User: The target is a Tex-like protein N-terminal domain-containing protein from Pseudomonadota: MQFMDVNQRIISRLATELSVRPEQVAATVELLDGGATVPFIARYRKEVTGALDDIQLRQLDERLRYLRELEERRVAVLAAIDEQGKLDATLKASIEAAETKQRLEDLYLPFKRSVVPRRRLRVRRG
The starting binder is a nanobody: QVQLQESGGGLVQPGGSLRLSCAASGRIGRILLSSWFRQAPGKEREFVAVALWSSGLTFYADSVQGRFTVSRDDAKNTVYLQMNSLKPEDTAVYYCAIDTVNPNGEYSQYWGQGTQVTVSS

This is the structural model for those sequences.
């Protein structure tokens, strides 16, 4: 039995970040996933989203994408460290608590395979 | 591509109940939500209720909260509006709408022609 799946956690997180009710976020996510665009949602379905404005909808769309990517990466990082036999409870808790991609990658850095072929790299620009 | 037909309207006394039906036919793509609106004579159309298809979440206008309930029958492609404790101010033409998306990502909204509900002593 799952207490809260990934989608519910993301919806709750977005609701907190935007200071709106979780049902408003859930409705908006359902429309976005169904193919509605942000401008369309802002103009034509205000009743469903609780009147989120264009700025809030763009922020929600961007944060939703970010949080989904973060969760996907978190699962991959946990699996990779566990495959190496190095995932103890303290590290698992830290990875599960990571709230940014940067923090998650910092936690993973020590566990990347020691033989990683260098790819063709471009000079990174900040 | 989608045709909607409302039915179930009529004359009812205050305190009575009606159930409206909205049957969808045609090439029904992926449904995102179904909704009900109403328009009284001389007034602008107003939102009544909406049901999100995937999650089942529902939202109601304050004026009908607790009295109206949306439901659906997926096998019949039909949505319902159960209206209880009807008041004269609920008198209006009721419209259903369905919002869909096709595989091309095109969003479409379809409307029925409406069904009259009259609440009168």
């Amino acid at each position: 039995m799952q207490f809260m799946d990934v989608n519910q956690r993301i919806i709750s997180r977005l609701a907190t970040e935007l200071s709106v009710r979780p049902e408003q976020v859930a409705a908006t996510v359902e429309l976005l996933d169904g193919g509605a665009t942000v401008p369309f949602i802002a103009r034509y379905r205000k009743e469903v989203t609780g009147a989120l404005d264009d700025i809030q909808l763009r922020q929600l769309d961007e944060r939703l994408r970010y949080l989904r990517e973060l969760e996907e990466r978190r699962v991959a990082v946990l699996a990779a460290i566990d495959e190496q036999g190095k995932l103890d409870a303290t590290l698992k808790a830290s990875i599960e608590a990571a709230e940014t991609k940067q923090r998650l990658e910092d936690l993973y850095l020590p566990f990347k395979r020691s033989v990683v072929p260098r790819r063709r790299l471009r000079v990174r620009r900040g | 591509q989608v045709q909607l037909q409302e039915s179930g309207g009529g004359l009812v006394q205050p305190g009575g109940s009606l159930r409206l039906s909205c049957a969808a036919s045609g090439r029904i793509g992926r449904i995102l939500l179904s909704s009900w609106f109403r328009q009284a004579p001389g007034k602008e159309r107003e939102f009544v209720a909406v049901a999100l298809w995937s999650s089942g979440l529902t939202f109601y206008a304050d004026s009908v909260q607790g009295r109206f309930t949306v439901s659906r029958d997926d096998a019949k492609n039909t949505v319902y509006l159960q209206m209880n404790s009807l008041k004269p101010e609920d008198t209006a033409v009721y419209y259903c709408a369905i919002d869909t998306v096709n595989p091309n990502g095109e969003y479409s909204q379809y409307w029925g022609q409406g069904t009259q509900v009259t609440v009168s002593s």
Where do they meet?

Expert: The site takes in target helix residues E23, Q24, A26, A27, E30, L31, D33, G34, F40, R45, E47, V48 and T49, and loop residues R21, G35, A36 and G50. All three of the binder's CDR loops reach it, as does some framework. Numbering runs sequentially along each chain, without an antibody scheme. The structures and binding effects here are computed, and would need experiments to confirm them.

User: The first step combines R30Y and F59M. Binder R30, in CDR1, grazes target G34, while F59, in CDR2, rests on E23 and A27. Is the binder predicted to attach better?

Expert: No, far less well, with no reliable pose. Losing the flat ring at 59 may matter, but the two edits cannot be separated.

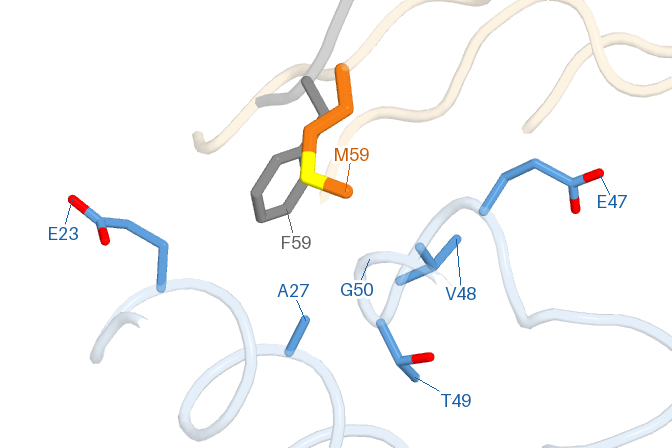
F59M is shown near target E23, A27 and V48, with the old side chain gray, the new one orange and target residues blue. Each close-up shows one of several predicted models, with close polar atoms joined by dashes; the discussion ignores those that don't recur across predictions.

User: Back on the starting design, CDR3's Y107 lies against target A36 and F40. With Y107F, is predicted binding tightened or loosened?

Expert: Tightened, so this becomes the current lead. F107 keeps both contacts and adds G34 and G35. The pose shifts: binder F59 gains target P22 and A26, binder D62 forms a salt bridge with R21, and binder F47 leaves E47. Dropping the hydroxyl probably lets the ring settle against a largely nonpolar patch.

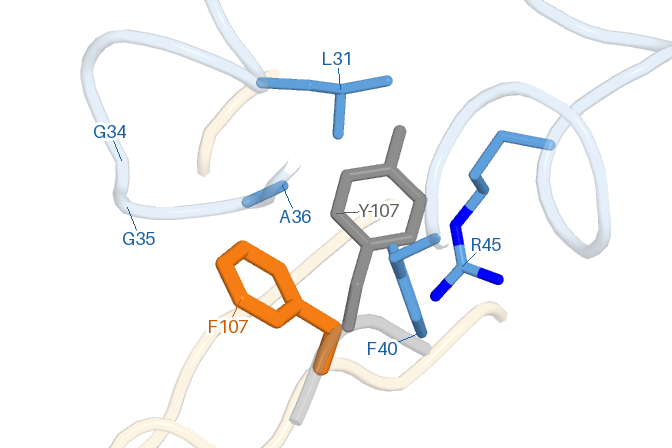
Y107F is shown by target G34, G35, A36 and F40, with the old binder laid onto the new pose.

User: F107S puts serine in place of that ring on target G34, G35, A36 and F40. Is it a better binder than the current lead?

Expert: No, it is predicted to be much poorer, and no convincing pose emerges. Small, polar serine presumably cannot cover the surface that either aromatic ring does.

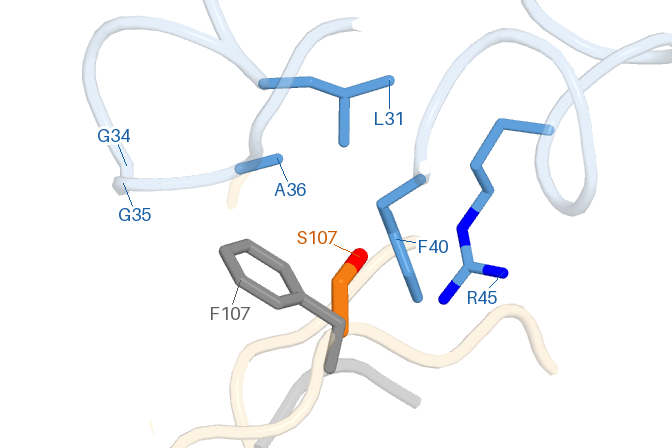
F107S is overlaid on the earlier pose beside target G34, A36 and F40.

User: Binder D99, in CDR3, forms a salt bridge with target R45. Would D99K hurt binding?

Expert: Yes, it is predicted to hurt badly. The binder takes a different pose, with K99 against target A76, outside the site. Reversing the charge likely turns attraction to R45 into repulsion.

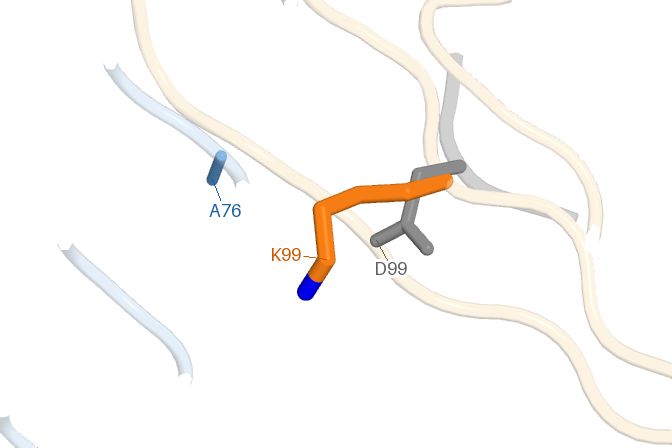
D99K is shown near target A76, with the old binder laid onto the new pose.

User: Next come L33Q and S54F together. CDR1's L33 nestles among target A27, E30, L31 and V48, and CDR2's S54 hydrogen-bonds to E30 through backbone and side chain. Does the binder attach better?

Expert: No, modelled attachment is far weaker, without a dependable pose. One edit puts a polar amide on a mostly greasy patch, and the other replaces a hydrogen-bonding hydroxyl with a bulky ring. Either could be responsible.

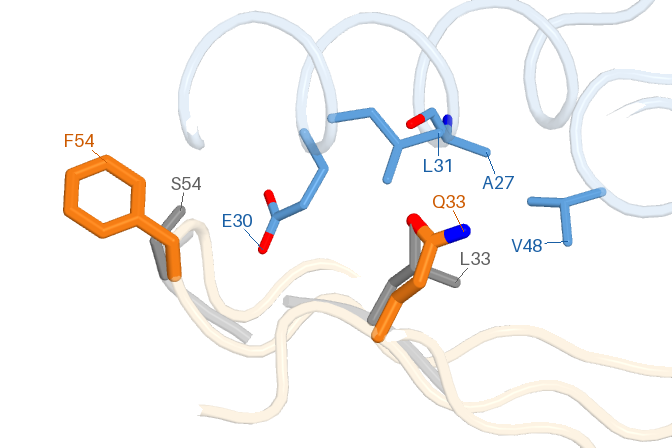
L33Q and S54F are shown with target A27, E30, L31 and V48.

User: In the current lead, CDR2's S55 only brushes target N7, and D99 pairs with R45. Do S55T and D99R together tighten or loosen binding?

Expert: They loosen it greatly, the prediction suggests, leaving no settled pose. Another positive charge facing R45 is the likelier cause, given D99K, though S55T may contribute.

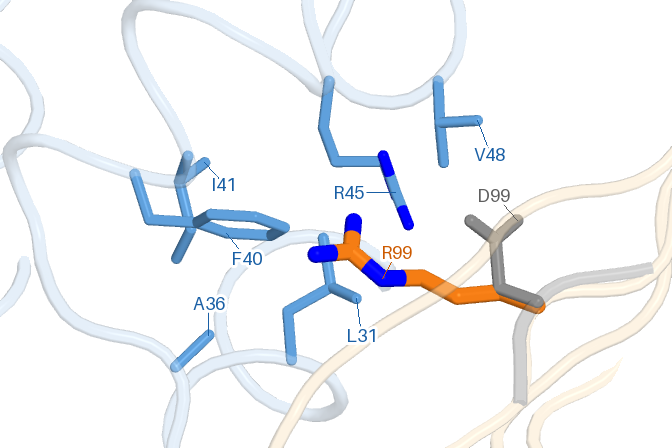
D99R is overlaid on the earlier pose near target L31, F40 and R45.

User: S54R alone replaces the serine that hydrogen-bonds to target E30. Does that make a better binder than the current lead?

Expert: No, a far poorer one by prediction, with no trustworthy pose. Arginine could pair with glutamate in principle, but it may be too long for such a close approach.

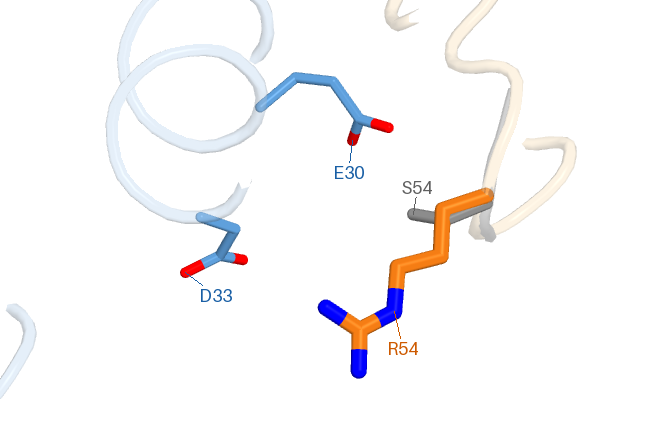
S54R is shown beside target E30 and D33.

User: Would L33P, replacing the leucine on target A27, E30, L31 and V48, hurt how the binder sticks?

Expert: Yes, it is expected to hurt. P33 keeps E30 and L31 but loses A27 and V48. Binder W53 gains a backbone hydrogen bond to E30 and D99 now touches L31, apparently without making up the loss. Proline stays nonpolar but probably lacks leucine's reach.

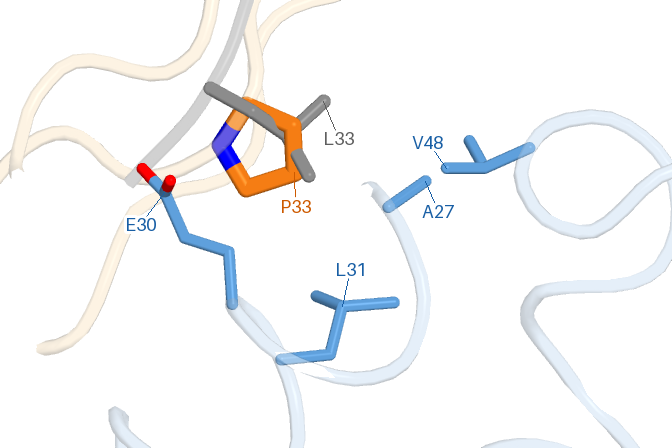
L33P is shown with target A27, E30, L31 and V48.

User: With S54K, lysine replaces the serine bonded to target E30. Does the binder attach better?

Expert: No, it is predicted to attach far less well, and its placement is unresolved. As with arginine, a complementary charge does not seem to substitute for a compact hydrogen-bonding residue.

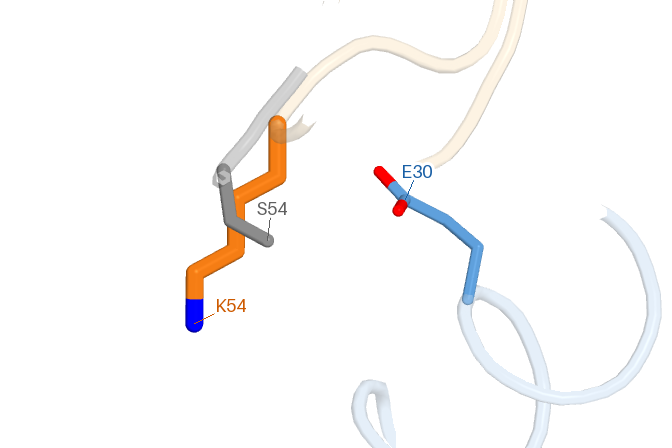
S54K is shown next to target E30.

User: D99F exchanges the aspartate paired with target R45 for an uncharged ring. Is binding tightened or loosened?

Expert: Sharply loosened in the model, with no credible pose. Phenylalanine brings no charge repulsion, so the salt bridge itself probably matters, although the added bulk could also interfere.

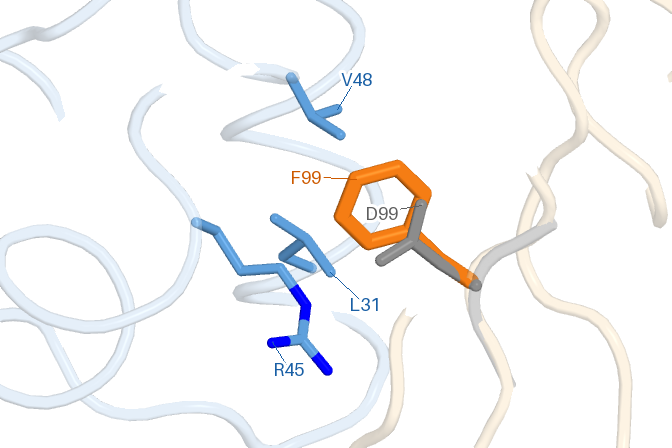
D99F is overlaid on the earlier pose near target L31, R45 and V48.

User: Binder F59 now lies against target I11, P22, E23 and A26. Is the F59P version a better binder than the current lead?

Expert: No, it is computed to be much poorer and has no reliable pose. Proline removes a broad packing surface and may distort the binder's backbone.

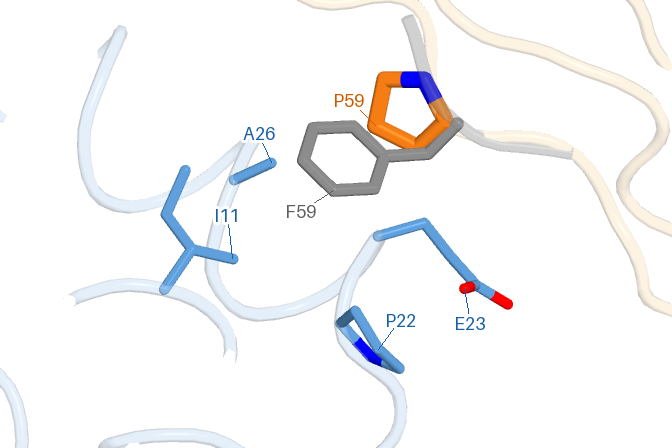
F59P is overlaid on the earlier pose with target I11, P22, E23 and A26.

User: CDR2's L52 sits against target A26 and E30. Would L52W hurt?

Expert: Yes, a severe loss is predicted, with no clear pose. This position faces the side of a helix, where tryptophan may simply lack room.

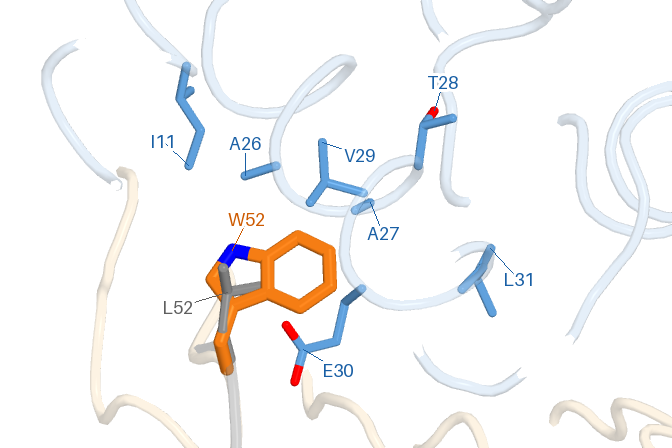
L52W is overlaid on the earlier pose near target A26, A27 and E30.

User: L33R puts arginine where leucine contacts target A27, E30, L31 and V48. Does the binder attach better?

Expert: No, predicted attachment is far weaker, and no pose stands out. Despite the nearby E30, burying a charge against L31 and V48 is probably costly. Together with the glutamine and proline variants, this points to a full-sized hydrophobic side chain here.

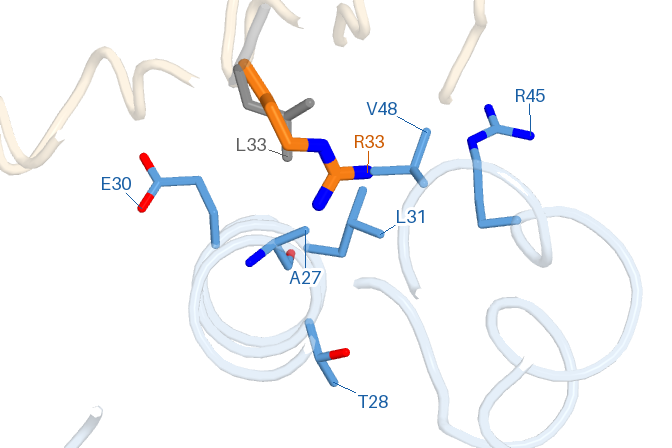
L33R is overlaid on the earlier pose among target E30, L31, R45 and V48.

User: Its CDR1 neighbor L32 touches target G34. Does L32P tighten or loosen binding?

Expert: It loosens modelled binding drastically, leaving the pose uncertain. That small contact hardly explains the loss; proline might disturb the loop that positions L33.

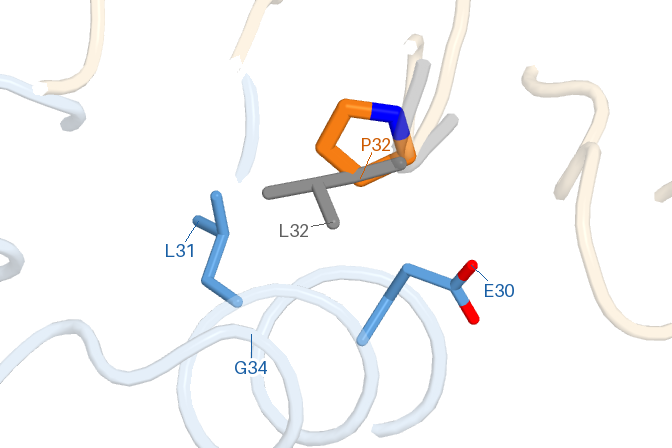
L32P is shown near target E30, L31 and G34.

User: L52Y replaces the leucine on target A26 and E30 with tyrosine. Is that a better binder than the current lead?

Expert: No, it is expected to be far poorer, with no dependable pose. Like tryptophan, the ring probably crowds the helix.

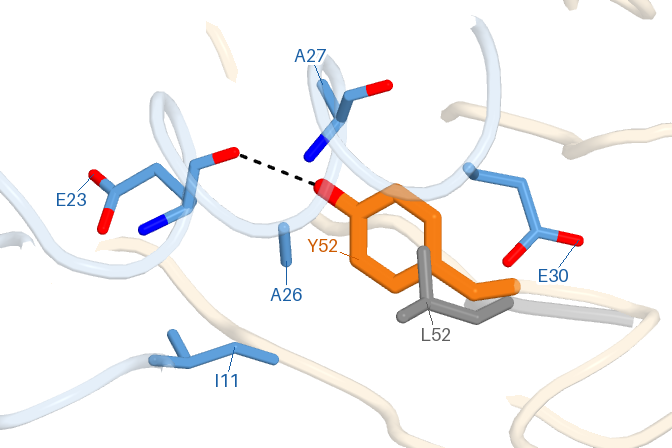
L52Y is shown with target E23, A26, A27 and E30.

User: Would L32F, swapping the leucine at target G34 for a ring, hurt binding?

Expert: Yes, it is predicted to hurt greatly, and no convincing pose is found. Since both replacements stay nonpolar, leucine's particular shape may matter, though the contacts do not show why.

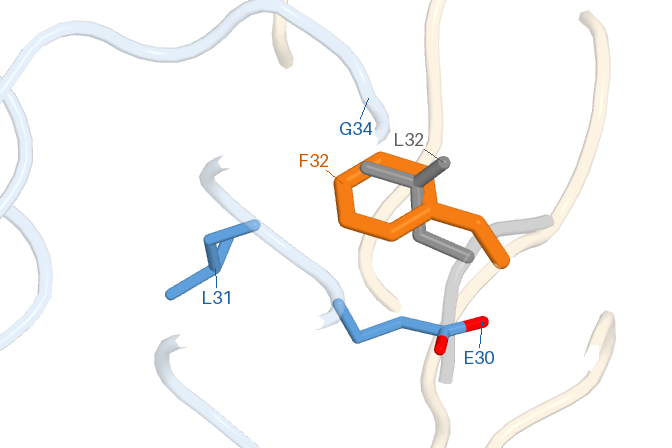
L32F is shown near target E30, L31 and G34.

User: Now take L52V with Q109L. Binder L52 meets target A26 and E30, and CDR3's Q109 rests against R45. Does the binder attach better?

Expert: Yes, it is predicted to attach far better, and both edits enter the current lead. V52 keeps A26 and E30 and adds A27, while L109 still lies against R45. The pose shifts, bringing binder F47 onto target E47 and V48, and V50 onto V48. Binder S54 loses its backbone bond to E30, and F59 leaves P22 and A26. Smaller valine may let the helix sit closer, and leucine may suit the hydrocarbon stem of R45, but neither edit can be credited alone.

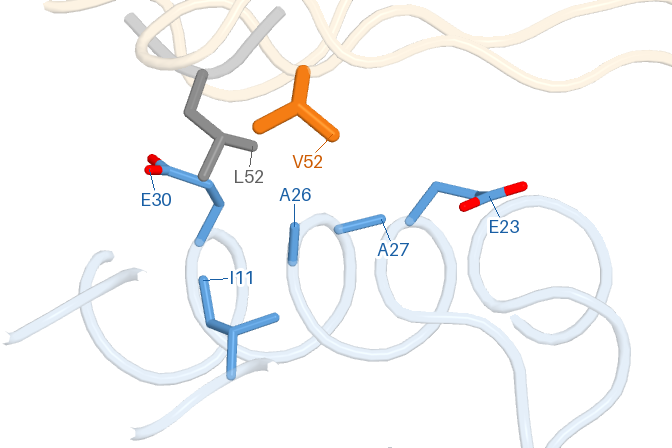
L52V is shown with target A26, A27 and E30.

User: Binder S54 retains a side-chain hydrogen bond to target E30, and CDR2's L57 touches E23. With S54G and L57I, is binding tightened or loosened?

Expert: Loosened, according to the prediction, so neither edit is kept. G54 makes only glancing contact with E30, I57 still touches E23, and binder L109 gains target F40. The missing hydrogen bond is a plausible cause, though L57I could share the blame.

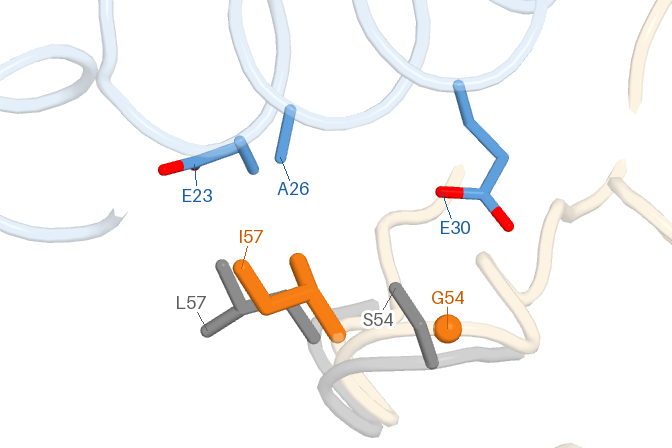
L57I and S54G are shown with target E23, A26 and E30.

User: Which design comes out best overall?

Expert: The one carrying Y107F, L52V and Q109L, predicted to bind far better than the start and with a confidently modelled interface: QVQLQESGGGLVQPGGSLRLSCAASGRIGRILLSSWFRQAPGKEREFVAVAVWSSGLTFYADSVQGRFTVSRDDAKNTVYLQMNSLKPEDTAVYYCAIDTVNPNGEFSLYWGQGTQVTVSS

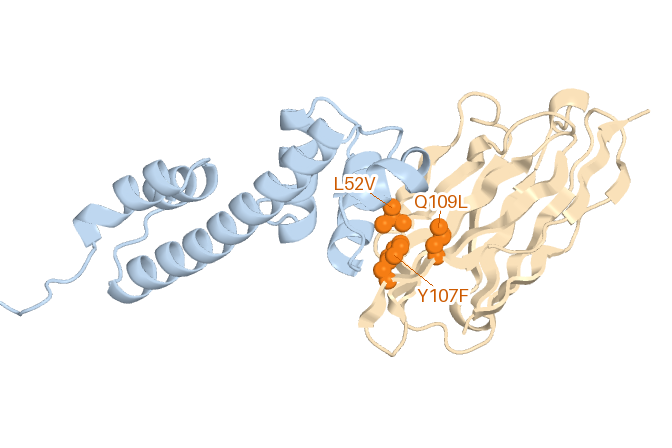
The final complex is shown with the target pale blue, the binder pale orange and the changed side chains as orange spheres.

User: What does this target want from a binder?

Expert: The predictions favor closely fitted nonpolar side chains around two polar anchors. One anchor is binder D99, whose negative charge pairs with target R45, which also takes a hydrogen bond from binder S35. The other is the small hydroxyl-bearing S54, bonded to target E30.

Around them, the models favor phenylalanine at binder 107 over target L31, G34 to A36 and F40, leucine at 33 against A27, L31 and V48, and leucine at 32 beside G34. Valine at 52 and leucine at 109 are favored as a pair. The ring of binder F59 ends up on target E23 and V48 to G50, while binder F37, F47 and V50 also gather around V48.

The predictions argue against losing the acid at binder 99, long positive side chains at 54, large rings at 52, polar or charged residues at 33, serine at 107, phenylalanine at 32, and proline at 32, 33 or 59.